# Nanobody variants against a bacterial WH2 domain-containing protein

The target is a bacterial WH2 domain-containing protein, possibly a single domain of it. Its site spans a strand, helices and loops, mixing charged and aromatic side chains with accessible backbone.

Target sequence: MKPKLRVWVTFGDDLKFGDGRARLLEAIEQRGSLKKAAEAFEMSYRNAWGYLRELEHAAGFKFVERAPGGGPESGMRLTDAGKRFLRHYRTFRSALEGSMKRHFEQSFRQTRATRPTRSTR

Starting nanobody (VHH): EVQLVESGGGVVQPGRSLRLSCAASGGTFDDNAMHWVRQAPGKGLEWIGNIDLDGNERYNPSLKSLVTISRDDSTNTLYLQMNSLRAEDTAIYYCARSTGPSASYTIPGGFGYWGKGTLVTVSS

Numbering is sequential along each chain and follows no antibody scheme. All structures and effects on binding are computed predictions, not measurements.

At the start, binder Leu53, Asp54 and Asn56 in CDR2 engage target Arg6 and the Lys16 to Arg21 stretch, while CDR3 rests against target Phe41, Glu42 and Asn47. Each step edits the incumbent, the best binder so far.

## Step 1: p.Ala103Val

The CDR3 edit p.Ala103Val ranks about level with the incumbent and is not kept. Alanine grazes target Met43 and Tyr51; valine adds only a similarly faint contact with Phe41, apparently too little to matter.

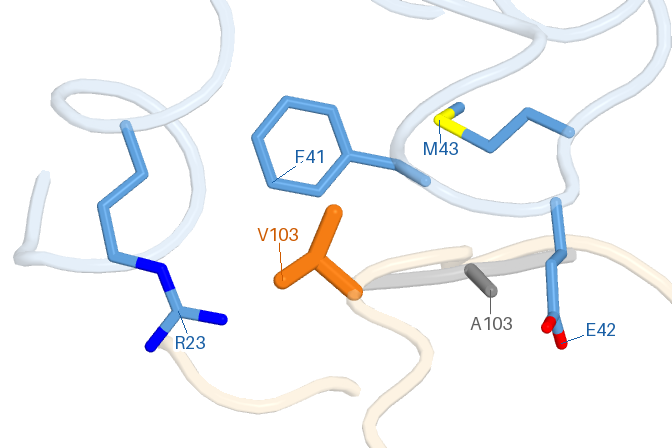
The edit p.Ala103Val, old side chain gray and new orange, with target Arg23, Phe41, Glu42 and Met43 in blue. Throughout, dashed lines are the polar contacts of just the one model drawn; the text counts only contacts that most of the models share.

## Step 2: p.Asn50Leu

Predicted binding is essentially unchanged by p.Asn50Leu in CDR2, and the incumbent stays. Neither the polar amide nor its hydrophobic replacement holds a consistent contact with the target.

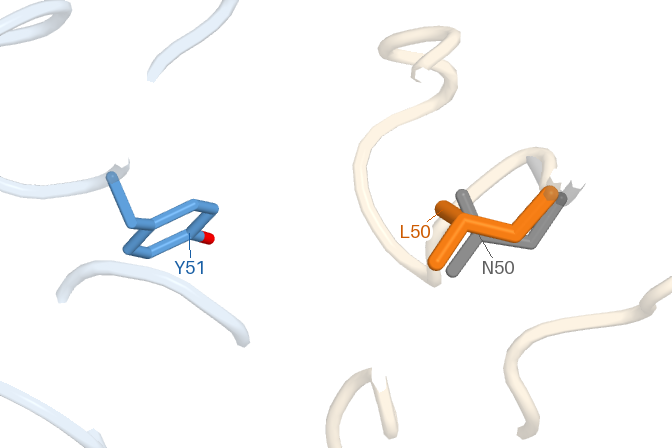
The edit p.Asn50Leu with target Tyr51.

## Step 3: p.Gly55Glu

With p.Gly55Glu in CDR2, the design ranks worse. Glycine brushes target Lys16, but the glutamate variant cannot be placed reliably despite its complementary charge. The loop may need glycine's small size or backbone freedom.

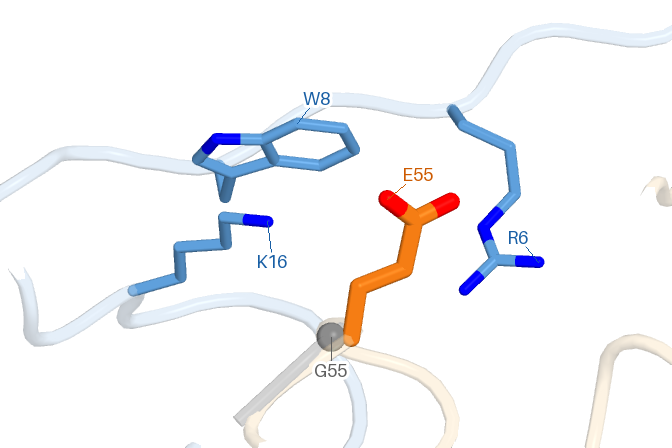
The edit p.Gly55Glu with target Arg6, Trp8 and Lys16.

## Step 4: p.Pro101Tyr

The CDR3 edit p.Pro101Tyr leaves the ranking about the same and is set aside. Proline lies against target Phe41; tyrosine keeps that contact and also reaches Gly20, without evident benefit.

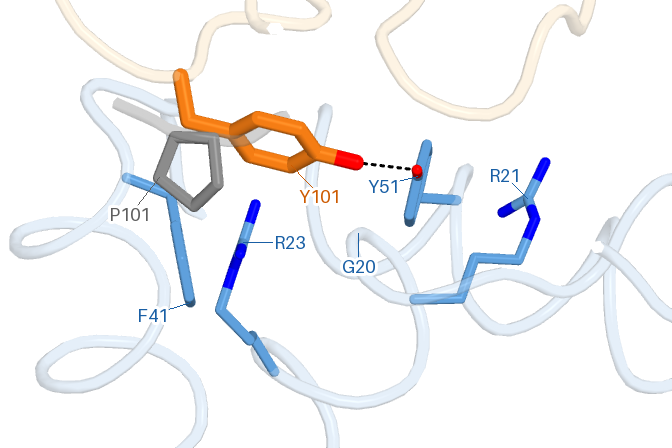
The edit p.Pro101Tyr with target Gly20, Arg21, Arg23, Phe41 and Tyr51.

## Step 5: p.Leu53Met and p.Gly109His

Together, p.Leu53Met in CDR2 and p.Gly109His in CDR3 make predicted binding far stronger, and both enter the incumbent. Methionine retains leucine's backbone hydrogen bond to target Arg6 and its packing against Gly20, and adds target Tyr51. Binder position 109 has no stable target contact before or after. A flexible thioether settling against an aromatic ring is a plausible explanation, but neither edit is tested alone, so the credit belongs to the pair.

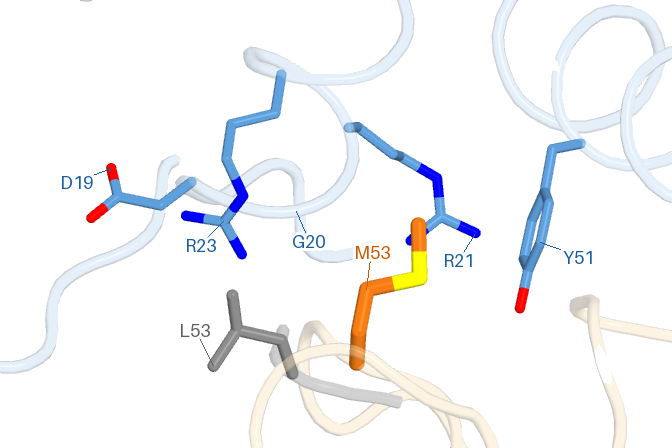
The edit p.Leu53Met with target Asp19, Gly20, Arg21, Arg23 and Tyr51.

## Step 6: p.Asp54Lys and p.Ser102Arg

The combination of p.Asp54Lys in CDR2 and p.Ser102Arg in CDR3 is far inferior by the score. Binder Asp54 hydrogen-bonds to the backbone of target Gly18, Gly20 and Arg21 and forms a salt bridge with Arg21, whereas binder Ser102 only skims target Asn47. The variant has no dependable pose. Reversing the charge where a carboxylate meets the start of a helix probably hurts, though the new arginine may contribute.

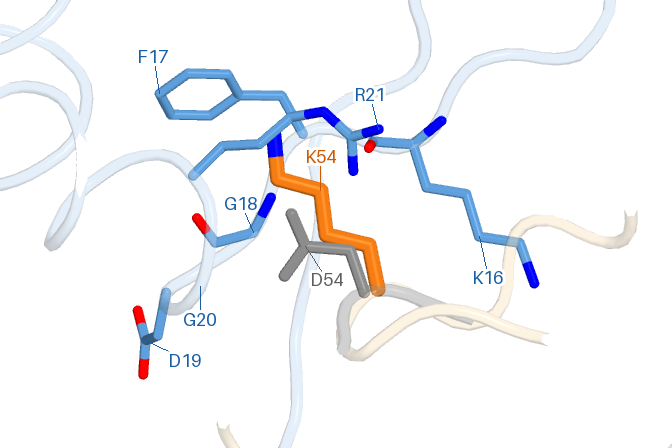
The edit p.Asp54Lys, overlaid on the earlier pose, with target Lys16 through Arg21.

## Step 7: p.Thr99Gly

Predicted binding is weaker after p.Thr99Gly in CDR3. Threonine hydrogen-bonds to the backbone of target Glu42 and sits against Glu42 and Met43. Glycine leaves only glancing contacts with these and Phe41, so the cost likely reflects lost interactions and perhaps a looser loop.

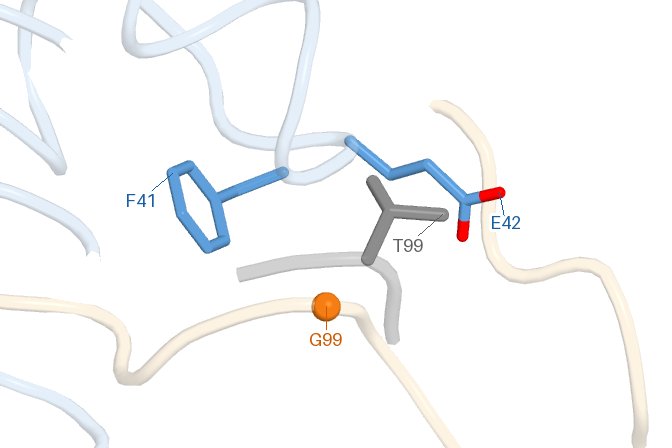
The edit p.Thr99Gly, with the old binder overlaid on the new pose, beside target Phe41 and Glu42.

## Step 8: p.Met53Trp

The CDR2 edit p.Met53Trp ranks worse, so methionine stays. Tryptophan preserves the contacts with target Arg6 and Gly20 but trades Tyr51 for Asp19, and binder Thr99 loses its packing against target Glu42. Like leucine, the rigid indole misses Tyr51, suggesting that a slender, flexible chain fits this spot better.

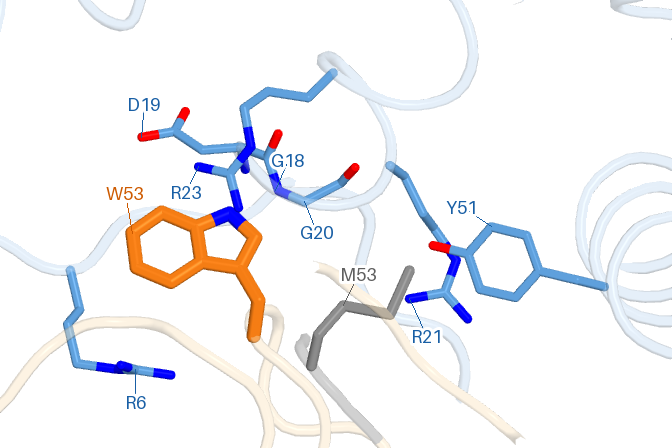
The edit p.Met53Trp with target Arg6, Asp19, Gly20 and Tyr51.

## Step 9: p.Tyr105Leu

The design carrying p.Tyr105Leu in CDR3 is inferior by the score. Either residue makes only marginal contact with target Asn47. Elsewhere, binder Asp52 gains a hydrogen bond to target Tyr51, while binder Thr99 stops packing against target Glu42. The contacts at the edited position do not explain the decline.

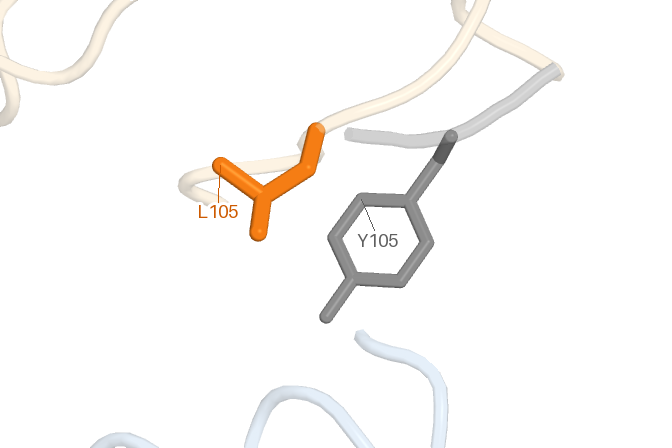
The edit p.Tyr105Leu, with the old binder overlaid on the new pose and no target residue close enough to draw.

## Step 10: p.Asn56Lys

With p.Asn56Lys in CDR2, predicted binding is far weaker. Asparagine lies along target Leu15 and Lys16 and hydrogen-bonds to the Lys16 backbone; with lysine, the binder's placement becomes uncertain. A short neutral amide seems to suit this strand better than a long cation beside another lysine.

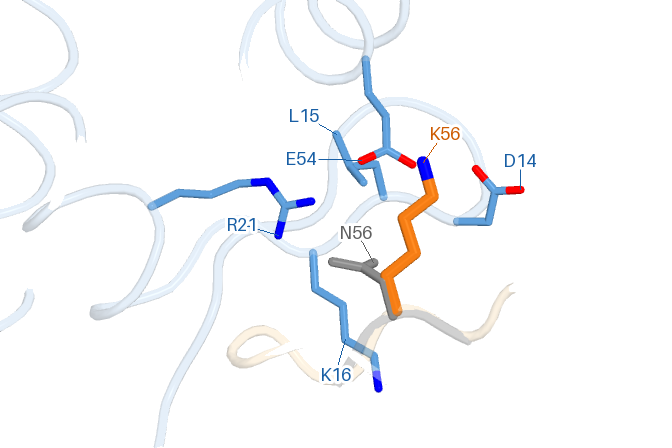
The edit p.Asn56Lys, overlaid on the earlier pose, with target Asp14, Leu15, Lys16, Arg21 and Glu54.

## Step 11: p.Asp52Phe

The CDR2 edit p.Asp52Phe ranks far worse. Aspartate forms a salt bridge with target Arg21 and rests against Tyr51, although it sits near the like charge of target Glu54. Phenylalanine yields no trustworthy pose. Losing the salt bridge and adding bulk presumably outweigh any relief from repulsion.

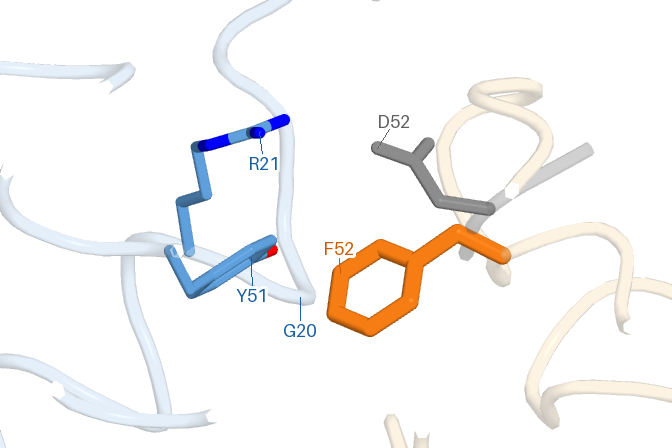
The edit p.Asp52Phe with target Gly20, Arg21 and Tyr51.

## Step 12: p.Asp30Glu

The CDR1 edit p.Asp30Glu ranks better and joins the incumbent. Aspartate's salt bridge with target Lys4 gives way to a slight contact with Arg23, and the pose shifts. Binder Asp31 now packs against target Phe41, binder Asn32 hydrogen-bonds to that residue's backbone, and binder Asp54 adds packing against target Arg21.

Framework Arg71 of the binder also no longer sits near the like-charged target Arg6. The gain seems to come from this repositioning, even though binder Thr99 gives up its packing against target Glu42.

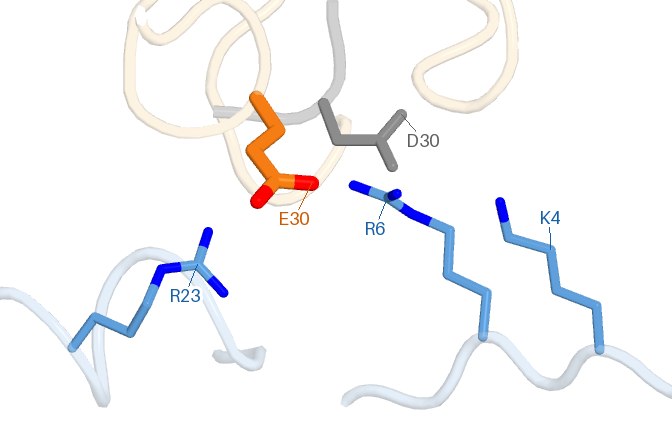
The edit p.Asp30Glu with target Lys4, Arg6 and Arg23.

## Step 13: p.Gly100Phe

By the score, p.Gly100Phe in CDR3 is far inferior. Glycine's backbone hydrogen bond to target Asn47 is replaced by ring packing against Phe41. The pose moves, undoing the contacts of binder Asp31 and Asn32 with target Phe41 and the packing of binder Asp54 against target Arg21. The ring appears to displace more than it supplies.

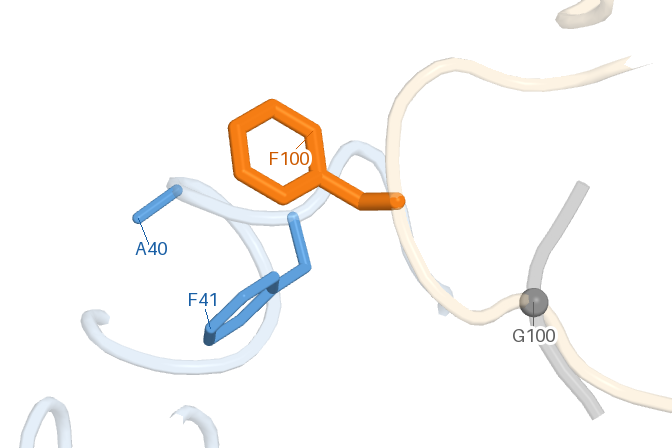
The edit p.Gly100Phe, with the old binder overlaid on the new pose, beside target Ala40 and Phe41.

## Step 14: p.Ser98Leu

Predicted binding is stronger with p.Ser98Leu in CDR3, which is carried forward. Both residues hydrogen-bond through their backbone to target Asn47. Elsewhere, binder Thr28 gains packing against target Phe41 and Glu42 and a hydrogen bond to Glu42, while binder Pro101 loses packing against target Tyr51. Leucine may act indirectly, by adjusting how the loops sit.

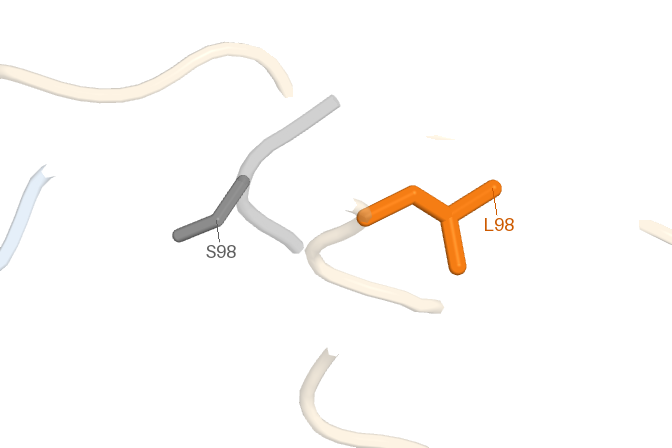
The edit p.Ser98Leu, with the old binder overlaid on the new pose and no target residue close enough to draw.

## Step 15: p.Asp54Glu

The CDR2 edit p.Asp54Glu ranks far worse, and aspartate stays. Glutamate keeps the salt bridge with target Arg21 and the hydrogen bonds to the Gly20 and Arg21 backbone. It gains packing against target Phe17 but loses the Gly18 hydrogen bond and the Arg21 packing. Binder Thr28 also loses its hold on target Phe41 and Glu42. Since charge is unchanged, the extra methylene probably spoils the fit.

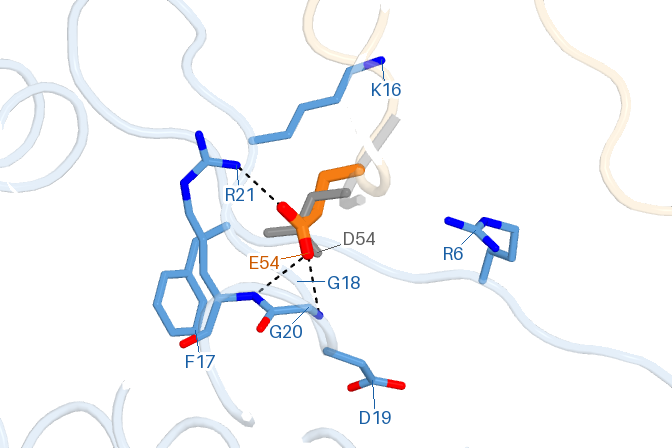
The edit p.Asp54Glu with target Arg6 and Lys16 through Arg21.

## The resulting design and what the target wants

The best design comes from step 14 and carries p.Asp30Glu, p.Leu53Met, p.Ser98Leu and p.Gly109His. It ranks far better than the start, and its interface is predicted with confidence.

Final sequence: EVQLVESGGGVVQPGRSLRLSCAASGGTFEDNAMHWVRQAPGKGLEWIGNIDMDGNERYNPSLKSLVTISRDDSTNTLYLQMNSLRAEDTAIYYCARLTGPSASYTIPHGFGYWGKGTLVTVSS

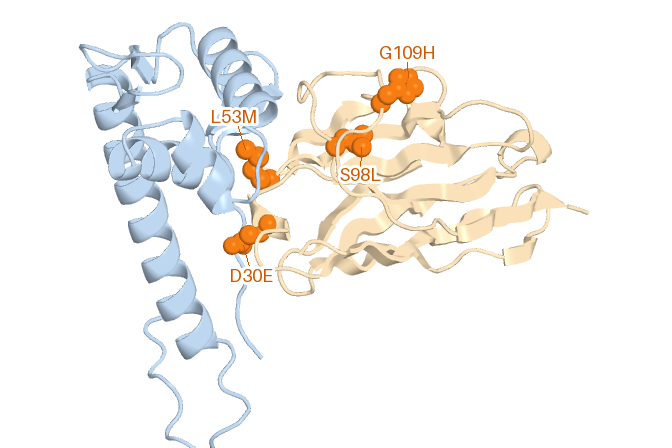
The whole final complex, target pale blue and binder pale orange, with side chains that differ from the start as orange spheres.

The predictions favor short polar side chains in CDR2: Asp54 against the target backbone at Gly18, Gly20 and Arg21, Asp52 paired with target Arg21, and Asn56 along target Lys16. Between them, they favor a small Gly55 and a flexible Met53 that reaches target Tyr51, although methionine's advantage over leucine is seen only alongside binder His109.

Around target Phe41 to Asn47, the favored binder presents Thr28, Asp31 and Asn32 from CDR1, an Arg97 salt bridge to target Glu42, a Thr99 side chain for packing, and backbone hydrogen bonds from Leu98 and Gly100. The side chains of binder Glu30, Leu98 and Tyr105 are preferred despite little direct contact.

Added bulk at binder positions 101 and 103 brings no predicted gain. The predictions favor avoiding large aromatics at binder positions 52, 53 and 100, long charged residues at 55 and 56, and any lengthening of Asp54, even with its charge preserved.